Design review of a minibinder against a YdhG-like protein

The target is a YdhG-like domain-containing protein from Lactobacillaceae, possibly one domain of a longer chain.

Target sequence: MTVIDDYIQTAAPAKQPRLRQIQAAIKAELPDATEKLSYNMPTYWQGHNLIHFAAFKHHIGIYPTPSALVAFADAVADFPHSKGAMQIPDDRELPLDLIRRLARFRLAEEQGH

The site consisted mainly of strands and their neighboring loops, and the starting design was a three-helix binder of 63 residues.

Starting sequence: METREELLRELIAIFESALRELGGDERKAREMFFFMFGGEIDVDEEILEEAIEIVLERRRRRR

Computed backbone of the complex, before any changes:
Amino acid sequence: MTVIDDYIQTAAPAKQPRLRQIQAAIKAELPDATEKLSYNMPTYWQGHNLIHFAAFKHHIGIYPTPSALVAFADAVADFPHSKGAMQIPDDRELPLDLIRRLARFRLAEEQGH
Amino acid sequence: METREELLRELIAIFESALRELGGDERKAREMFFFMFGGEIDVDEEILEEAIEIVLERRRRRR
Repeated sequence: MTVIDDYIQTAAPAKQPRLRQIQAAIKAELPDATEKLSYNMPTYWQGHNLIHFAAFKHHIGIYPTPSALVAFADAVADFPHSKGAMQIPDDRELPLDLIRRLARFRLAEEQGH
Repeated sequence: METREELLRELIAIFESALRELGGDERKAREMFFFMFGGEIDVDEEILEEAIEIVLERRRRRR
């Protein structure tokens, strides 16, 4: 039971399955990263904060840093987004492949790739 | 049905945690906060500034 598991259990029941899918997708790409809360948000950390996510009332936010959003700009453009966030409205299918790619990119970037 | 007040409460918790994690560095915490939430759905700059002001006022009172 990790702190991210605890976070998900306190989220609205309707959001919990989607949050668990996001957790599983990121964990698969970052098997050696630490699950923690940073900025009061689920975070994957491996020497640096790599990627965060958080549940809001009508969407889930993915926060992989601005550099990752730029690197995947074409795919990110399909979703509401800002300089530091991609937003997944509750009525949209989760872009799990994109989330996995963002997580992997962040690890490579911090390892100097 | 989410009220502005509910969103504000969440943003306050996020900024307070960021400020604490960044060693009280207000400039870095603000930069992070706006990079992450600037332009997010239903989040305007006014509510971000309000969350910041509330957190900073609370910290001044604890001194």

The binder's first helix ran past the target's Y39, M41, F56 and K57. Its second helix and the following loop reached the target's H59, Y63 and the stretch from P80 to Q87. All structures and binding effects here were computed and would need experimental confirmation.

1. The first candidate was L22Y+M32W+M36L+E40D. Binder L22 grazed the target's Y39, M32 packed against it, M36 lay on target Y39, M41, H52 and Y63, and E40 hydrogen-bonded to target H59 and Y63. Predicted affinity was compromised, and the starting design was kept. No reliable pose emerged, so crowding around target Y39 by two larger rings was only one possible cause.

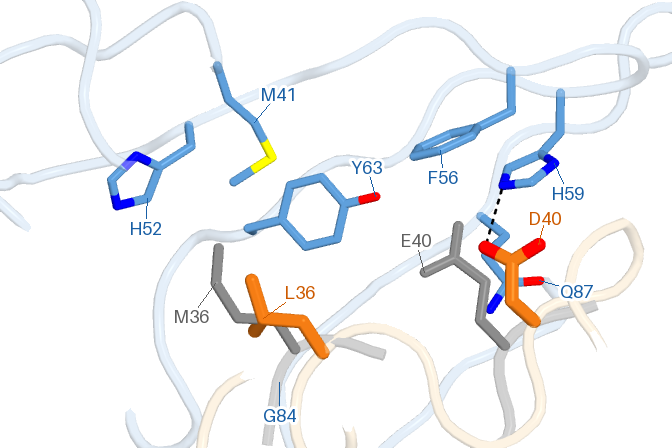
M36L+E40D near target M41, H52, H59 and Y63, with old side chains gray, new ones orange and target residues blue. In every panel, a dashed line is a polar contact in that particular model; the discussion ignores those that don't recur across predictions.

2. F35I changed a second-helix residue that rested on the target's K83 and made a backbone hydrogen bond with target G84. Predicted affinity rose, and the mutation was carried forward. I35 kept that bond and packed on target P66 instead, suggesting that a compact, branched side chain suited the nonpolar proline ring.

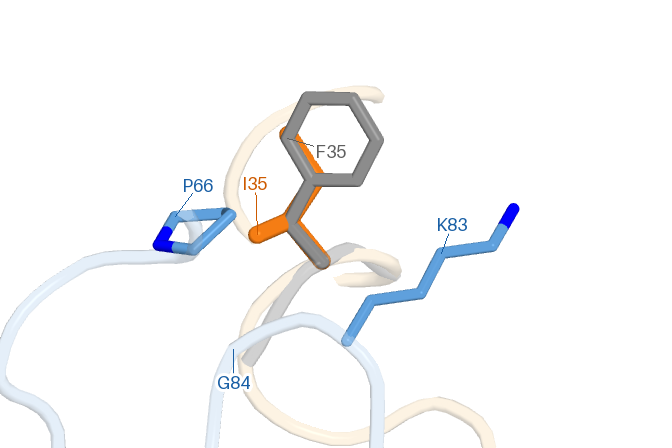
F35I with target P66, K83 and G84.

3. E10Q+A13L altered two first-helix residues: E10 brushed the target's A55 and F56, and A13 brushed target N40. This variant was a stronger predicted binder and became the best design so far. Q10 hydrogen-bonded to the backbone of target A55 and packed on F56, while L13 stayed marginal. An amide can donate a hydrogen bond where a carboxylate cannot, which probably helped, although the binder's loop lost some contacts with target Y63 and Q87.

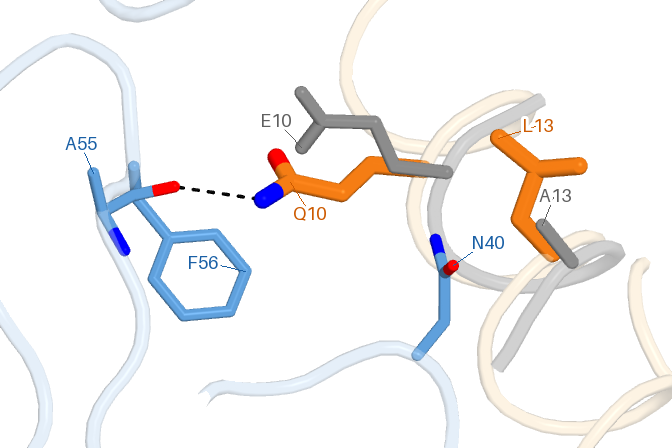
E10Q+A13L with target N40, A55 and F56.

4. In E6D+I14L, the binder residues replaced had formed a salt bridge with the target's K57 (E6) and packed on target M41 (I14). The modeled complex suggested much looser binding, and the pair was dropped. L14 touched target N40 and M41, but D6 made no lasting contact. Aspartate was probably too short to reach the lysine, though the leucine may have contributed.

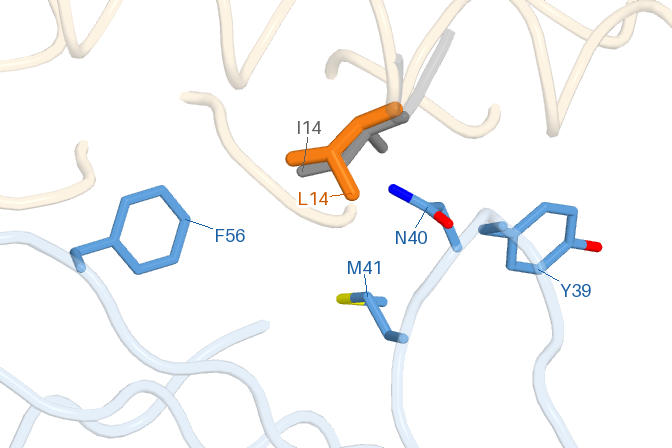
I14L with target Y39, N40, M41 and F56.

5. Next came T3D+E40F. Binder T3 had no stable contact, while E40 hydrogen-bonded to the target's H59 and lay against Q87. With both introduced, the predicted complex was tighter, and both were retained. D3 formed a salt bridge with target K57 and a hydrogen bond with H58, and F40 packed on target P80, H81, S82, A85 and Q87. Either the charge pairing or the burial of the ring could have explained the gain.

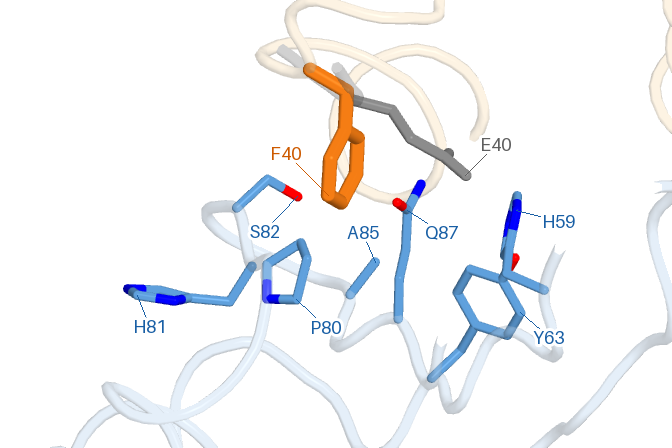
E40F with target H59, P80, H81, S82, A85 and Q87.

6. Q10E+S17Y+F40W replaced the binder's amide at target A55, a serine bonded to the backbone of target Y39 and N40, and the ring lying beside target P80. Predicted affinity was severely compromised, and the candidate was discarded. It had no dependable pose. Losing a hydrogen-bond donor and enlarging two interface side chains were both plausible causes.

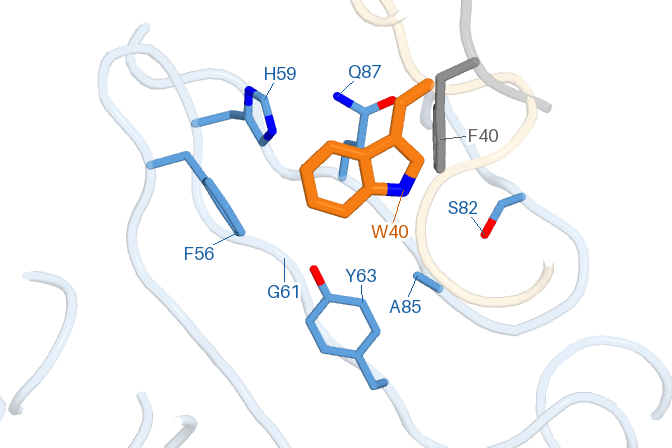
F40W with target F56, H59, Y63, S82, A85 and Q87.

7. In A18M+R30K+M32L+D42N, binder A18 and M32 both packed on the target's Y39, whereas R30 and D42 made no regular contact. Computed affinity rose, and all four were adopted. M18 and L32 still met the tyrosine, N42 gained a hydrogen bond to target Q87, and K30 stayed clear of the target. Fuller nonpolar packing or the new bond may have been responsible.

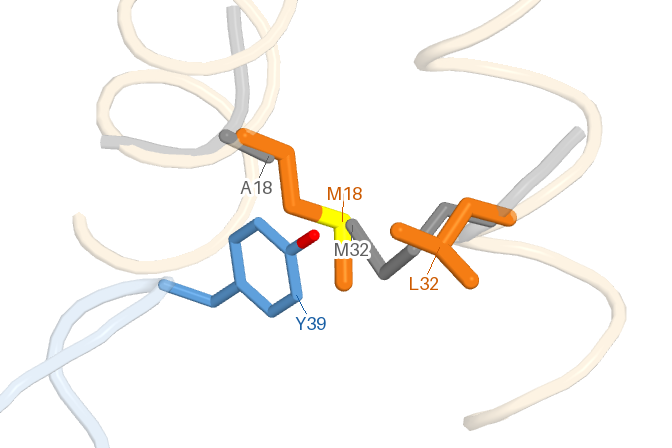
A18M+M32L with target Y39.

8. M1S+E2A+L19V involved just one interface residue, binder E2, which lay against the target's H58. As a variant of the best design so far, it was predicted to bind more strongly, and it took that design's place. None of the new residues held a contact with the target, so the contacts did not explain the gain.

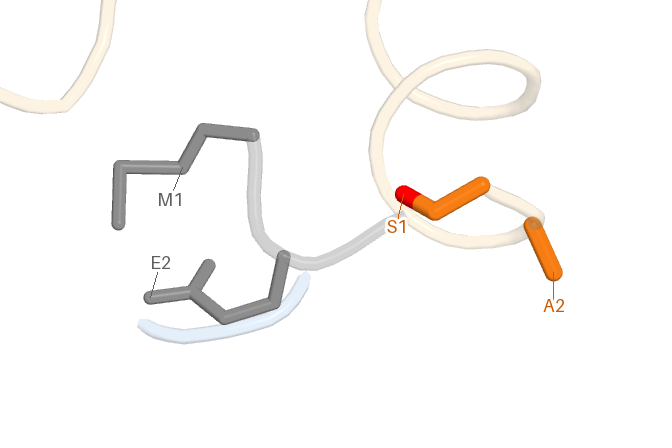
M1S+E2A, with the old binder laid onto the new pose and no target residue close enough to draw.

9. M18L+E21L+F37L+F40Y changed four interface positions. Binder M18 and E21 packed on the target's Y39, and E21 also touched target S38 and bonded to the Y39 backbone. Binder F37 lay on target F56 and Y63, and F40 on the loop from target P80. Modeling suggested far looser binding, and the set was rejected. No trustworthy pose was found, but leucine could have supplied neither the glutamate's hydrogen bond nor the aromatic face of binder F37.

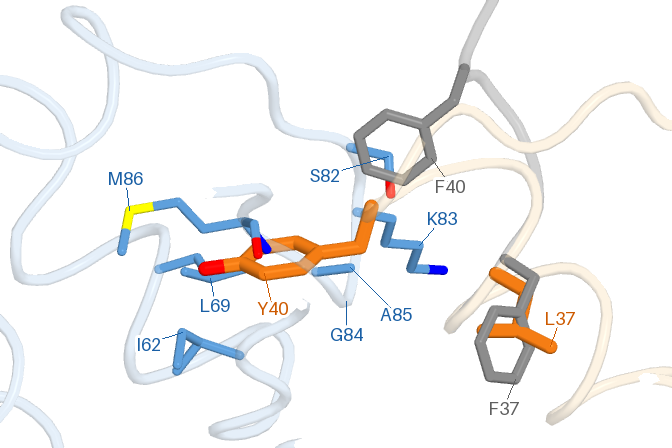
F37L+F40Y laid onto the earlier design's pose, with target S82, K83, G84, A85 and M86.

10. S17E+E21K altered the two polar first-helix residues resting on the target's Y39, including the one bonded to its backbone. The predicted complex was much weaker, and neither mutation was kept. The pose was too uncertain to read. Lysine cannot accept a hydrogen bond as glutamate does, and a larger, charged residue at binder position 17 may also have fitted poorly.

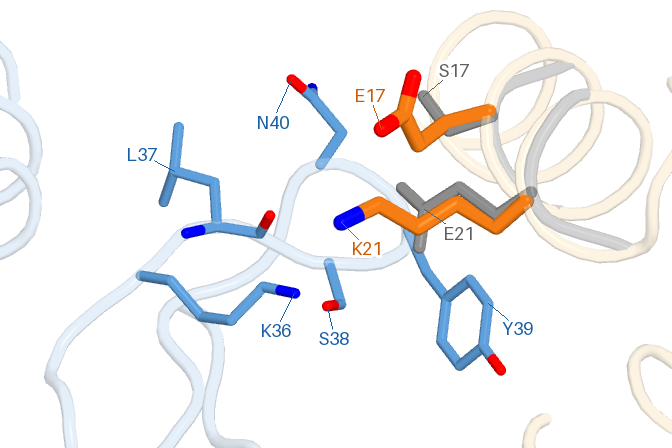
S17E+E21K laid onto the earlier design's pose, with target K36, L37, S38, Y39 and N40.

11. F33L+F34Y+E45R+E49R changed residues in the binder's second and third helices that had no lasting contact with the target. Predicted affinity was essentially unaltered, and the best design so far stood. The replacements also stayed off the interface, which probably explained why even two charge reversals mattered little.

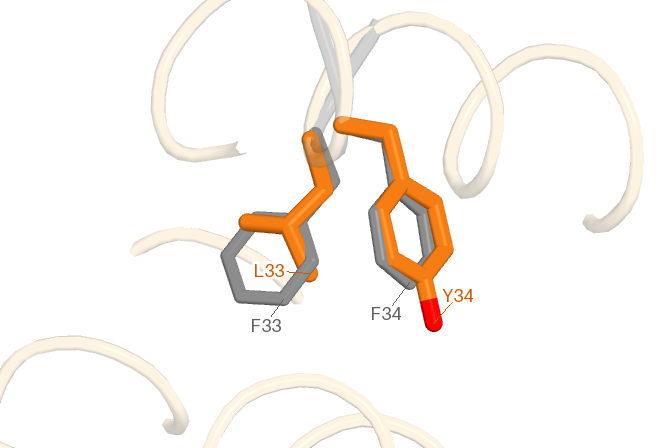
F33L+F34Y, with no target residue near enough to draw.

12. I12T+R62A modified the binder's first and third helices at positions that did not engage the target. Computed affinity held roughly steady, and the pair was not adopted. Neither new residue reached the target, so these positions appeared tolerant.

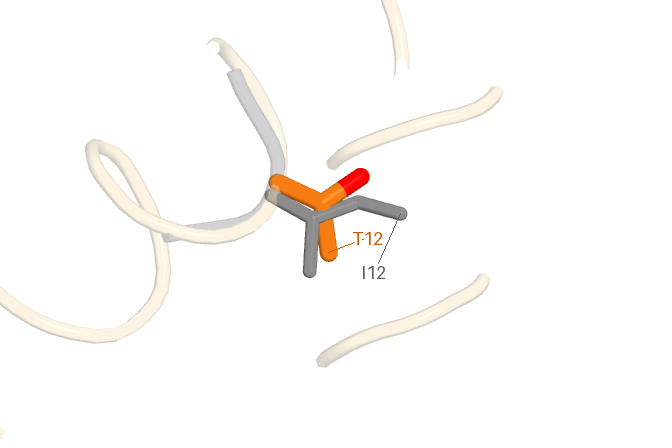
I12T, with no target residue within drawing range.

13. I35H+F40D replaced the binder's isoleucine on target P66 and its phenylalanine on the target's P80 loop. The variant was a weaker predicted binder and was set aside. H35 kept the backbone bond to target G84 but moved from P66 to K83. D40 bonded to target H59 and touched Q87, giving up the rest of the ring's packing. The new polar contacts apparently did not repay the lost nonpolar ones.

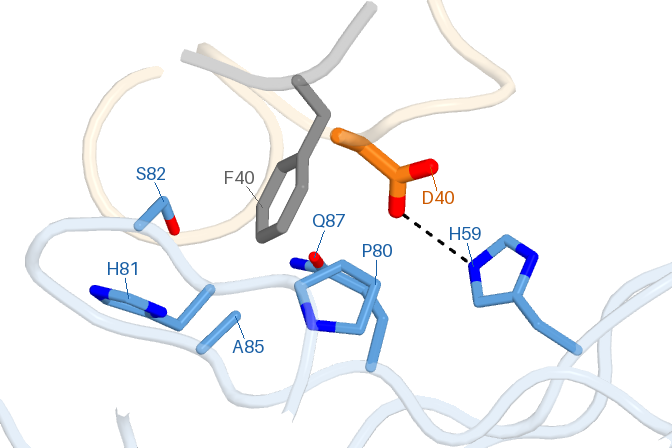
F40D with target H59, P80, H81, S82, A85 and Q87.

14. E6L+Q10L+E21D+F40Y changed the binder's partners for target K57, A55, Y39 and the P80 loop, respectively. The model suggested looser binding, so the best design so far remained. L6 touched target K57 without a salt bridge, L10 lost the bond to target A55, and D21 kept its bond to target Y39 but left S38. Y40 shifted away from target P80 and bonded to H59 and Y63. The losses seemingly outweighed those new bonds, but no single mutation could be blamed.

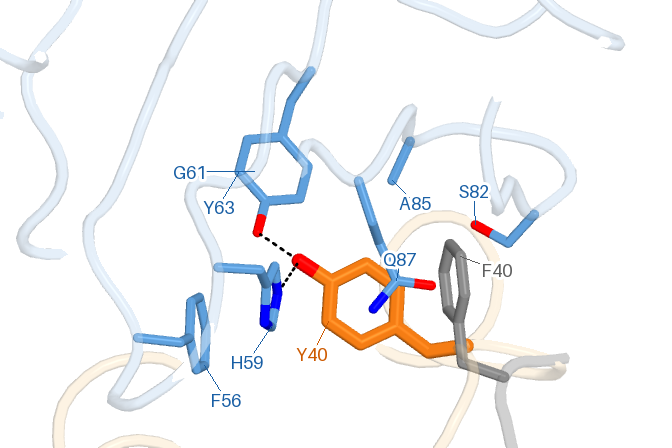
F40Y with target H59, Y63, S82, A85 and Q87.

15. In S17T+V43I, binder S17 packed on the target's Y39 and V43 only skimmed target Q87. The predicted complex was about as tight as before, and the mutations were not carried forward. T17 bonded to the backbone of target Y39 and N40, while I43 remained peripheral. Threonine probably fitted because it is also small and carries a hydroxyl.

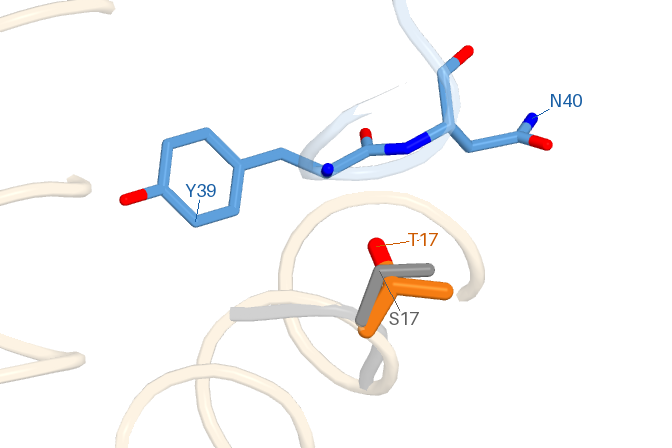
S17T with target Y39 and N40.

16. Q10R+I35L+F40W+N42H replaced the binder residues that met target A55, P66, the P80 loop and Q87, respectively. Predicted affinity was compromised, and the candidate was dropped. R10 bonded to target Y7 and A55 but left F56, and L35 still reached target P66. W40 moved toward target H59 and Y63, H42 lost the Q87 bond, and binder E6 lost its salt bridge. The bulkier side chains may have disturbed the fit along the interface.

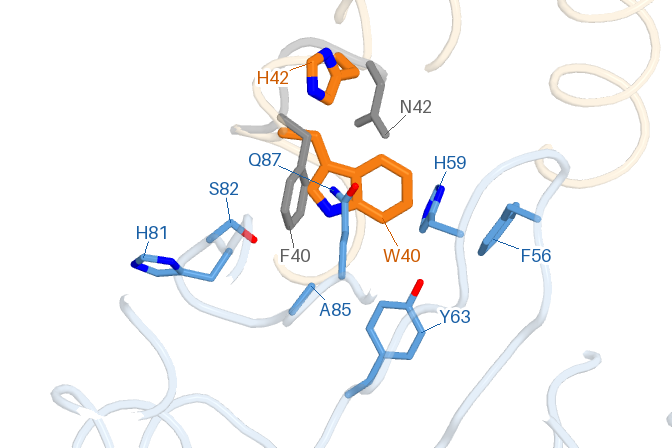
F40W+N42H with target H59, Y63, H81, S82, A85 and Q87.

17. L13S+E21K changed a binder leucine that grazed the target's N40 and the glutamate that held target S38 and Y39. Computed affinity fell sharply, and the pair was rejected. Neither replacement kept a contact. Loss of the glutamate's interactions was the likelier cause, although serine could also have destabilized the helix.

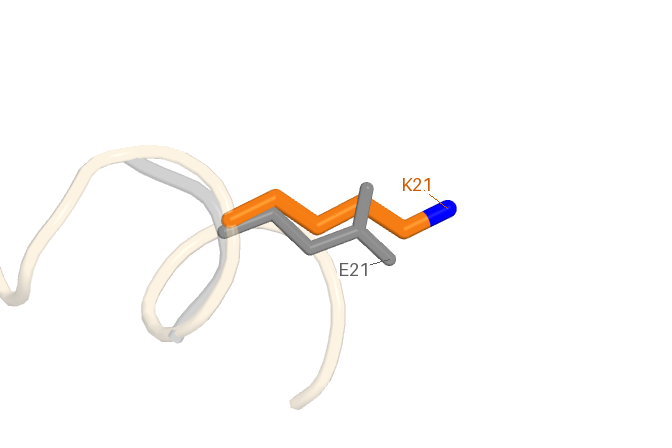
E21K, with the old binder laid onto the new pose and no target residue close enough to draw.

The best design overall was candidate 8, which carried M1S+E2A+T3D+E10Q+A13L+A18M+L19V+R30K+M32L+F35I+E40F+D42N. It was predicted to bind far better than the start, with a confidently modeled interface.

Final sequence: SADREELLRQLILIFESMVRELGGDERKAKELFFIMFGGFINVDEEILEEAIEIVLERRRRRR

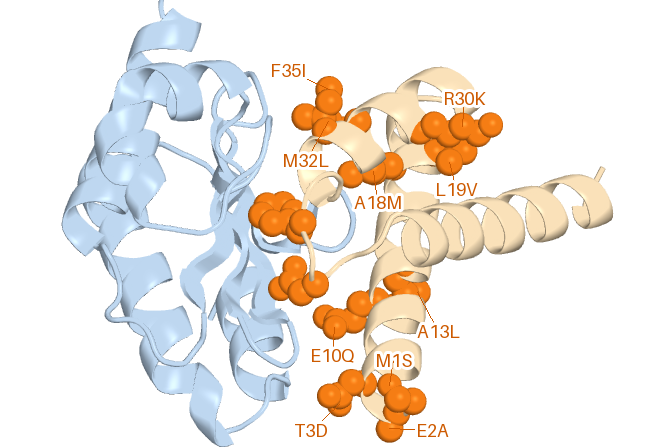
The final complex, with the target pale blue, the binder pale orange and side chains that differ from the start as orange spheres.

The predictions favored a nonpolar center. Binder M18, L32 and M36 surrounded the target's Y39, while binder L7, I14, M36 and F37 together covered target M41, F56 and Y63. Isoleucine at binder position 35, against target P66, was the only mutation shown to help on its own. Phenylalanine was favored at binder position 40, along the target's P80 loop. Later candidates with aspartate, tyrosine or tryptophan there all fared worse, though each carried other mutations.

Around that center, the predictions favored polar groups of the right reach: acidic binder D3 and E6 near target K57 and H58, Q10 at the target's A55 backbone, and N42 at target Q87. Beside target Y39, they favored serine or threonine at binder position 17 and glutamate at 21. The binder's backbone at positions 35 and 38 also bonded to target G84 and S82. The changes to avoid, all judged from combinations, were replacing binder E6, Q10 or E21, placing a large side chain at position 17, and trading the packing at 35 and 40 for polar contacts.